Mutating a minibinder against an AsnC family transcriptional regulator

The target is an AsnC family transcriptional regulator from Loktanella, possibly a single domain of it.

Target sequence: MTTCVFVQIRCTPGTTYDVADAIALREIHSELYSTSGDFDLLMKAYVPTDRDVGHFINESVAGIKGIERTLTTLTFKAF

Starting binder sequence: SPSEEEAEEEEFAELMRELVELARAHDYTIQLEQGDRFRLSLFDEDGWLEFDQSSPASGINEVLRRAVEKLRAESQ

A model of the two together, with the target as the first chain:
Amino acid sequence: MTTCVFVQIRCTPGTTYDVADAIALREIHSELYSTSGDFDLLMKAYVPTDRDVGHFINESVAGIKGIERTLTTLTFKAF
Amino acid sequence: SPSEEEAEEEEFAELMRELVELARAHDYTIQLEQGDRFRLSLFDEDGWLEFDQSSPASGINEVLRRAVEKLRAESQ
Repeated sequence: MTTCVFVQIRCTPGTTYDVADAIALREIHSELYSTSGDFDLLMKAYVPTDRDVGHFINESVAGIKGIERTLTTLTFKAF
Repeated sequence: SPSEEEAEEEEFAELMRELVELARAHDYTIQLEQGDRFRLSLFDEDGWLEFDQSSPASGINEVLRRAVEKLRAESQ
């Protein structure tokens, strides 16, 4: 069983493509989308339940320039 | 210091692991916002907000400890 995590990312204006490229190189997401509204990117990732979710959160976007804030939602069930 | 930062990062990982285990057991939803401030929100199985605290980056682990303590109390 895996934990499905959604991360919404707000980028500094003009940096969204660079941020998306940096995330893609980490190969941790299953899906990555540009979005409108209060955030610029939406990442979906699966974290195995025997993996450390805390390390995932720390490492998912660490060191990527251009990120102003993130909102991470951990999910329990798929319907 | 590097050793203090390592200890805080290790504590963060331990607290998050416990929080996720507890939240899954109680059907809670977890949201964590990270930016200029950190904010942790927990929603119960009916969608009611049951925990909502924020801190500067230096206070993240204290917020997490409080959330874990809350859910541990509900496990009795």

All structures and binding effects here are computed predictions, not experimental measurements.

1. The first variant mutates the binder with P2->M, T29->V and Q34->R. P2 has no stable target contact, T29 grazes target T73 and L74, and Q34, on the first strand, makes a backbone hydrogen bond with target T70. Predicted binding is essentially unchanged, so the starting design remains the template, the best design so far. R34 keeps the backbone bond and adds a hydrogen bond to target N58, with no evident net benefit.

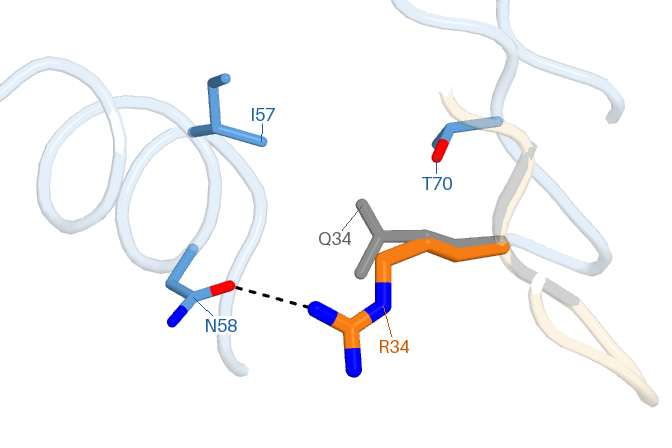
Q34->R near target I57, N58 and T70, with the old side chain gray, the new one orange and target residues blue. Here and below, any dashes link polar atoms that lie close in one sampled model; the text counts only contacts that most of the models share.

2. Next come V20->Y and L32->Q. V20, on the first helix, rests against target V53, while L32 pairs its backbone with target T72. The modelled interface deteriorates sharply, and the binder cannot be placed reliably. A bulky tyrosine may crowd the helix, or a polar glutamine may suit a sheltered strand position poorly.

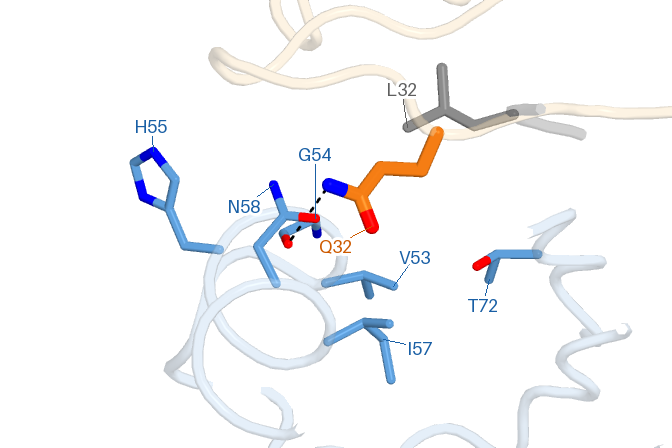
L32->Q with target V53, G54, H55, I57, N58 and T72.

3. R17->P in the first helix and A57->L in a loop both replace residues without a lasting target contact. Predicted affinity rises, and the template takes both mutations. P17 lies against target R51, while L57 makes no steady contact. Binder V20 now touches target D50, binder R24 forms a salt bridge with that aspartate, and binder Q31 reaches target L71. Removing a positive charge near target R51 plausibly helps, though neither mutation is tested alone.

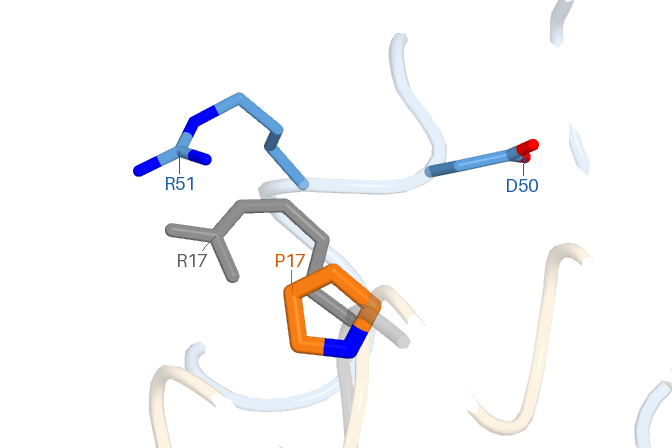
R17->P beside target D50 and R51.

4. Q31->L replaces a strand residue that touches target L71 and T73 and hydrogen-bonds to the latter. The mutation is predicted to be deleterious. Leucine retains only the L71 contact, and binder V20 loses target V53. The glutamine's amide probably matters, since a hydrocarbon side chain cannot make its hydrogen bond.

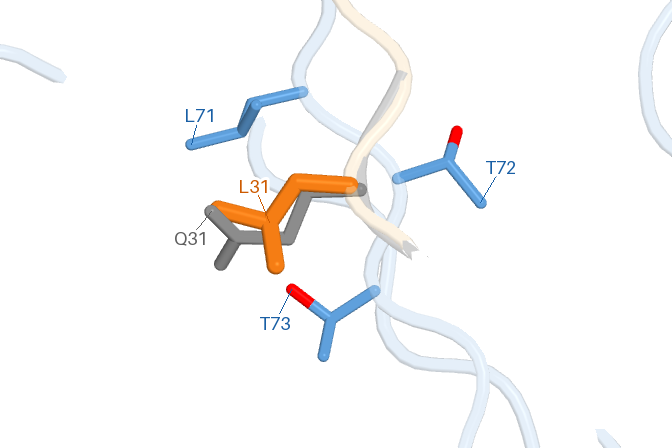
Q31->L with target L71, T72 and T73.

5. This variant combines Y28->W, I30->V and L40->A. Loop residue Y28 skims target F76; I30 bonds to the backbone of target L74 and leans on L74 and F76; L40, on the second strand, has no stable target contact. Predicted binding is reduced. The new residues keep similar contacts, but binder P17 and V20 lose target R51, D50 and V53. The helix may have shifted, though the responsible mutation is unclear.

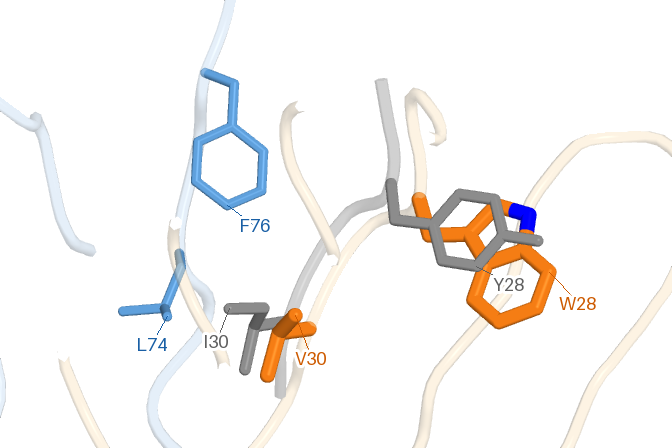
I30->V and Y28->W near target L74 and F76.

6. I30->N changes only the strand residue lying against target L74 and F76. Predicted affinity falls steeply, and no dependable binding arrangement emerges. The likely cost is placing a polar amide against hydrophobic side chains that cannot satisfy its hydrogen bonding.

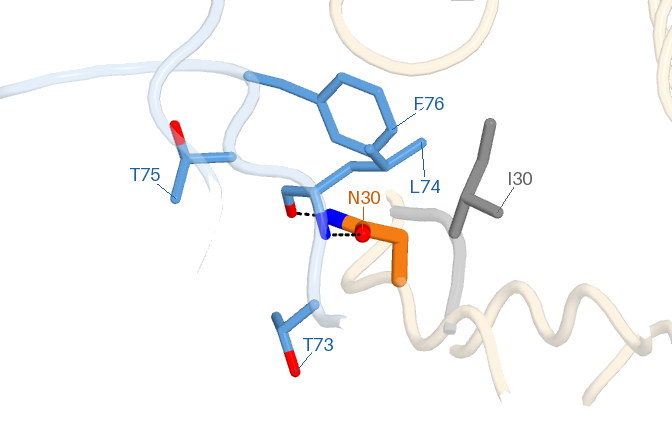
I30->N with target T73, L74, T75 and F76.

7. Further along the strand, E33->R joins Q34->R. E33 forms a salt bridge with target R69, and Q34 pairs with the backbone of target T70. The combination is predicted to be strongly deleterious. R33 touches target L71 but brings positive charge close to R69. R34 gains hydrogen bonds to target I57 and N58, while binder V20 and L32 lose packing contacts. Since Q34->R is tolerated in variant 1, the charge reversal is the likelier cause.

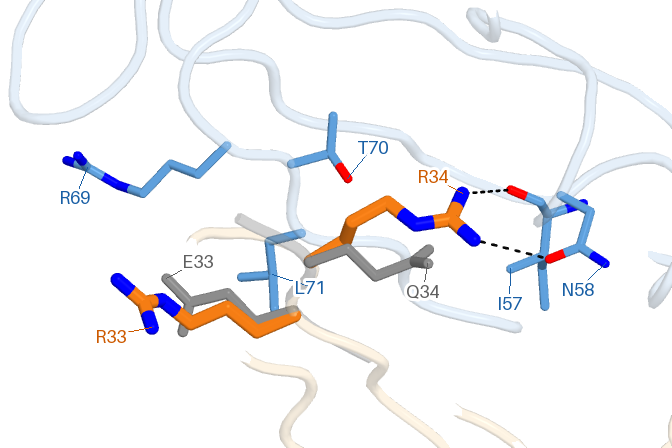
Q34->R and E33->R among target I57, N58, R69, T70 and L71.

8. R24->E is paired with D36->A. Helix residue R24 hydrogen-bonds to target T3, forms a salt bridge with target D50 and lies against target F76; loop residue D36 has no steady partner on the target. Predicted binding is greatly reduced. E24 keeps only F76, and binder P17 and V20 lose contacts too. An acid facing target D50 probably turns attraction into repulsion, although D36->A could contribute.

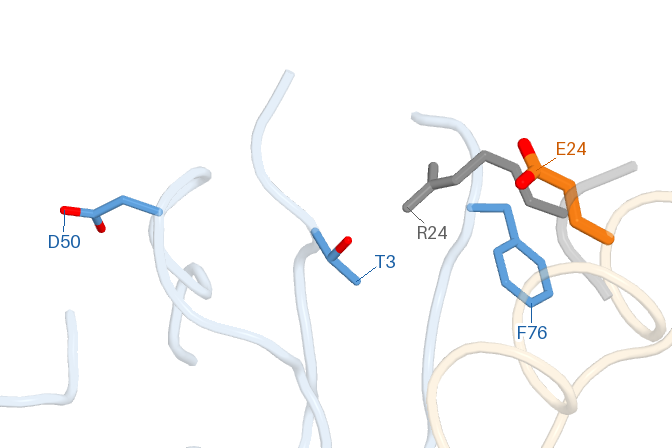
R24->E with target T3, D50 and F76.

9. Now I30->V appears alone, trimming a carbon from the side chain that meets target L74 and F76. The modelled interface improves, and V30 enters the template. Valine preserves those contacts and the backbone bond; binder L32 gains target L74, while binder Q31 loses target L71. A smaller residue that is still hydrophobic may let the strand settle more snugly. The loss in variant 5 therefore seems to involve its other mutations.

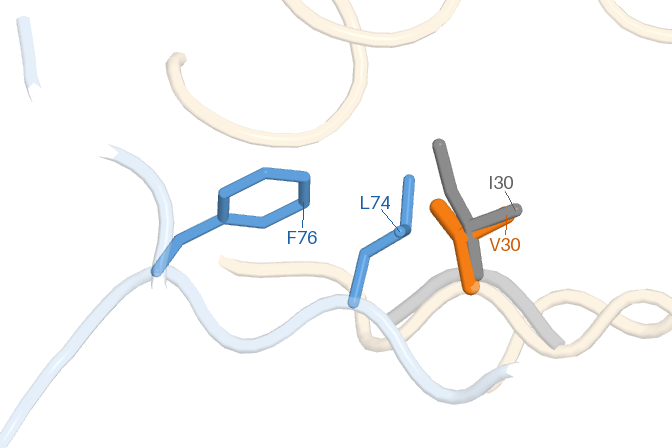
I30->V beside target L74 and F76.

10. Y28->W, also alone, enlarges the loop residue that brushes target F76. Predicted affinity falls. Tryptophan is equally marginal at the interface, while binder L32 loses target L74 and binder Q31 regains target L71. The loop's own contacts do not explain the result, so the effect may be indirect.

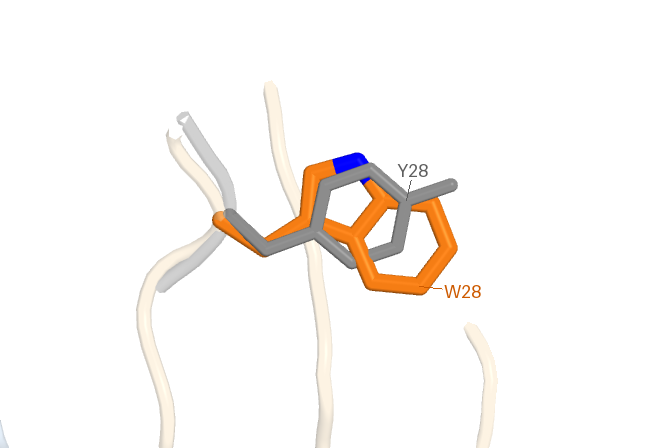
Y28->W, with no target residue near enough to draw.

11. The next mutations are R24->V and V30->S. R24 engages target M1, T3, D50 and F76, and V30 sits against target L74 and F76. The modelled interface deteriorates markedly. V24 retains only F76, whereas S30 keeps L74 but loses F76, as does binder A23. Both the missing polar bonds of arginine and the thinner hydrophobic cover on F76 could be responsible.

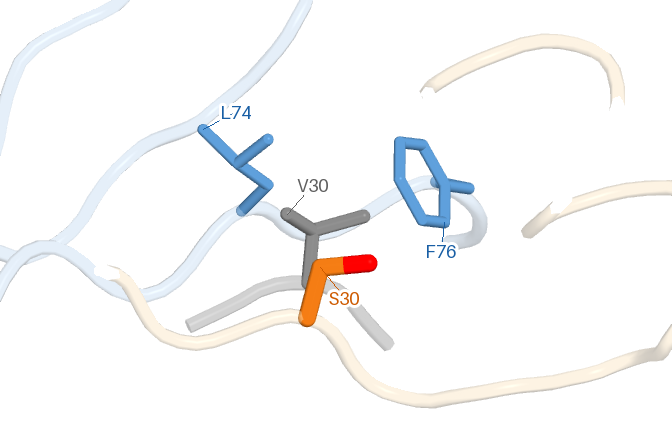
V30->S near target L74 and F76.

12. L32->W and Q34->N alter strand residues whose backbones pair with target T72 and T70, respectively; L32 also touches target I57 and L74. Predicted binding is reduced. The backbone pairing survives, but W32 trades I57 for packing against T72, and binder F12, P17 and V20 lose or exchange partners. The large indole may be nudging the helix aside, though N34 is not ruled out.

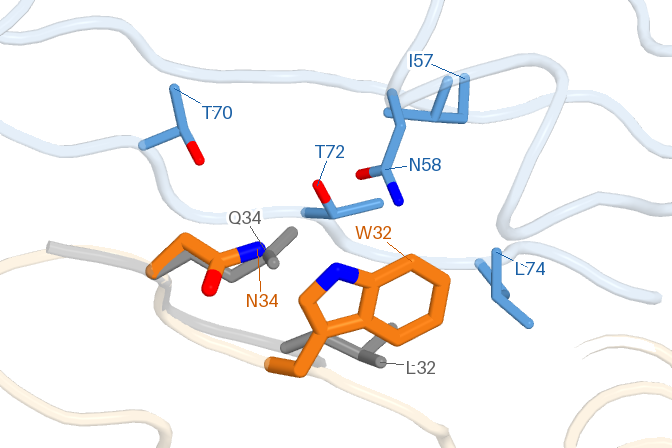
L32->W and Q34->N with target I57, N58, T70, T72 and L74.

13. F12->S, E33->W and Q34->S come together. Helix residue F12 covers target G54 and N58, E33 bridges to target R69, and Q34 pairs with target T70. Predicted affinity falls a long way. S12 makes no stable contact, W33 touches target F39 and L71 in place of the salt bridge, and S34 keeps the backbone bond. The new packing apparently cannot make up for the lost ring and charge pair.

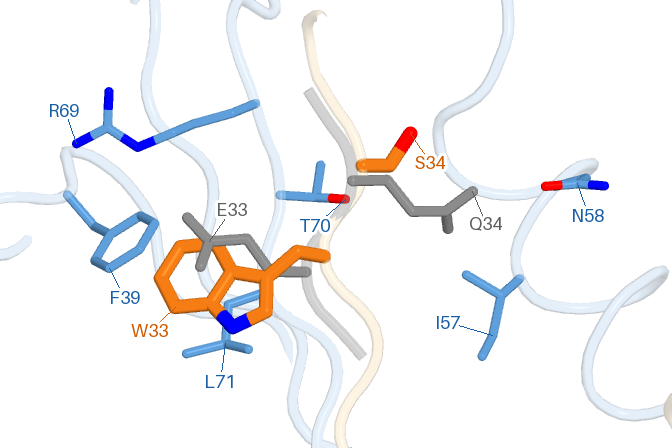
E33->W and Q34->S among target F39, I57, N58, R69, T70 and L71.

14. This variant carries F12->Y, T29->V and E33->Q. F12 contacts target G54 and N58, T29 lightly touches target T73 and L74, and E33 pairs with target R69. Together they are predicted to be highly deleterious. Y12 exchanges N58 for target H55, Q33 loses the salt bridge, and binder R24 loses its own with target D50. Glutamine is nearly glutamate's shape, which hints that the charge matters, but the rearranged helix contacts may also be costly.

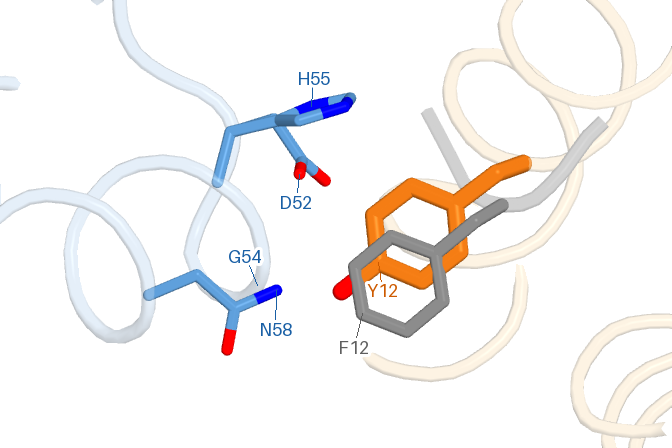
F12->Y with target D52, G54, H55 and N58.

15. F12->W and Q34->H replace the ring over target G54 and N58 and the residue paired with target T70. Predicted binding is improved, and both pass into the template. W12 keeps the old contacts, reaches target I57 and hydrogen-bonds to the backbone of G54. H34 maintains the backbone pairing, and binder Q31 regains target L71. Tryptophan's broader ring and NH donor offer the likelier explanation, although its effect is not isolated.

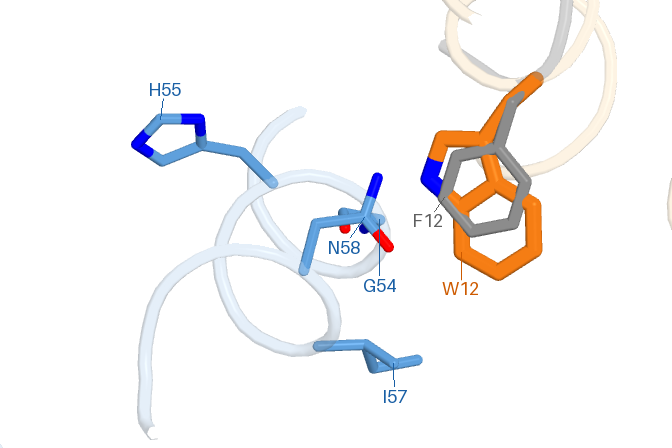
F12->W beside target G54, H55, I57 and N58.

16. A13->Y and A25->P in the first helix accompany D27->N in the following loop. None of the old residues contacts the target consistently. Predicted affinity rises, and this variant becomes the template. Y13 lies on target G54 and H55 and hydrogen-bonds to target N58, while N27 meets target K77. P25 has no steady contact, but neighbouring R24 gains hydrogen bonds to the backbone of target M1 and T2. Wider coverage probably helps, and any of the mutations may contribute.

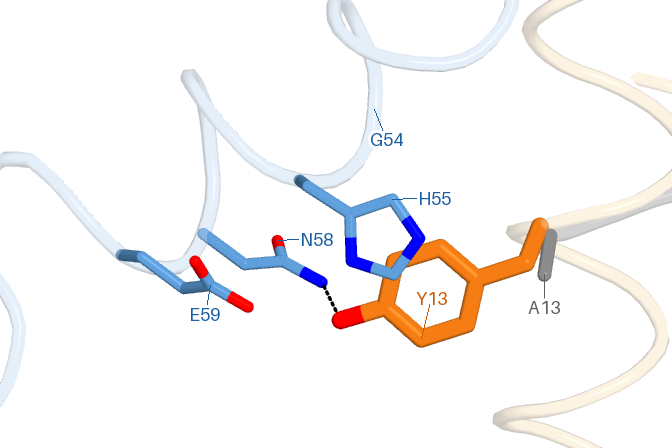
A13->Y with target G54, H55, N58 and E59.

17. S3->T and E21->R also lie in the first helix, where S3 has no stable target contact and E21 only grazes target D50. The pair is predicted to be neutral, and the template stays. R21 scarcely touches D50 either, suggesting that a complementary charge adds little at this fringe position.

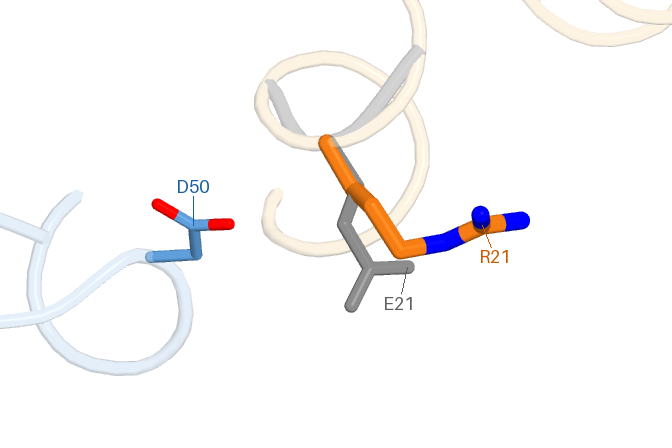
E21->R near target D50.

18. N27->L and H34->D change the loop residue against target K77 and the strand residue paired with target T70. The modelled interface deteriorates severely, leaving the binder's placement uncertain. Aspartate is a poor strand former and might be repelled by target E68, but there are no reliable contacts to confirm this or to clear L27.

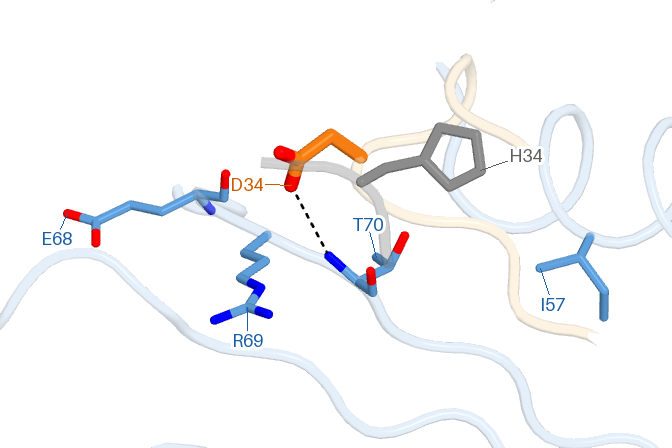
H34->D with target I57, E68, R69 and T70.

19. A23->G, L32->V and E33->A all shorten side chains. A23 touches target F76, L32 rests on target I57 and L74, and E33 forms the salt bridge with target R69. Predicted affinity falls drastically, with no trustworthy bound structure. Lost packing, a missing charge pair and a more flexible helix could each play a part.

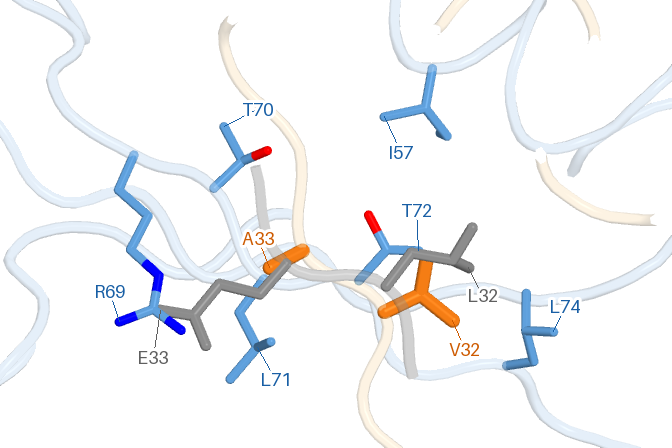
L32->V and E33->A among target I57, R69, T70, L71, T72 and L74.

The best design overall is variant 16, with predicted binding greatly improved over the start. It carries F12->W, A13->Y, R17->P, A25->P, D27->N, I30->V, Q34->H and A57->L.

Final binder sequence: SPSEEEAEEEEWYELMPELVELARPHNYTVQLEHGDRFRLSLFDEDGWLEFDQSSPLSGINEVLRRAVEKLRAESQ

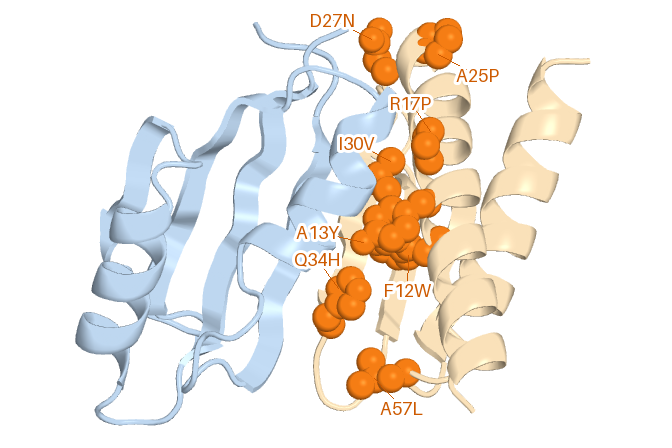
The final complex, with the target pale blue, the binder pale orange and side chains that differ from the start as orange spheres.

Against this target, the predictions favor a binder strand whose positions 30, 32 and 34 pair with the backbone of target L74, T72 and T70. They favor a compact hydrophobic residue at 30, valine over isoleucine, and a glutamine at 31 that bonds to target T73. Combined mutations also point to leucine at 32 and an acid at 33 facing target R69. Position 34 accepts glutamine, histidine or, with binder E33 intact, arginine.

On the binder helix, the favored pattern is aromatic hydrogen-bond donors at 12 and 13 over target G54 and N58, compact nonpolar residues at 17, 20 and 23, and arginine at 24 linking target T3, D50 and F76. The predictions argue against polar residues at 30, leucine at 31 and tryptophan at 28. With less certainty, they also argue against removing or reversing the charges at 24 and 33, resizing position 32, or placing aspartate at 34.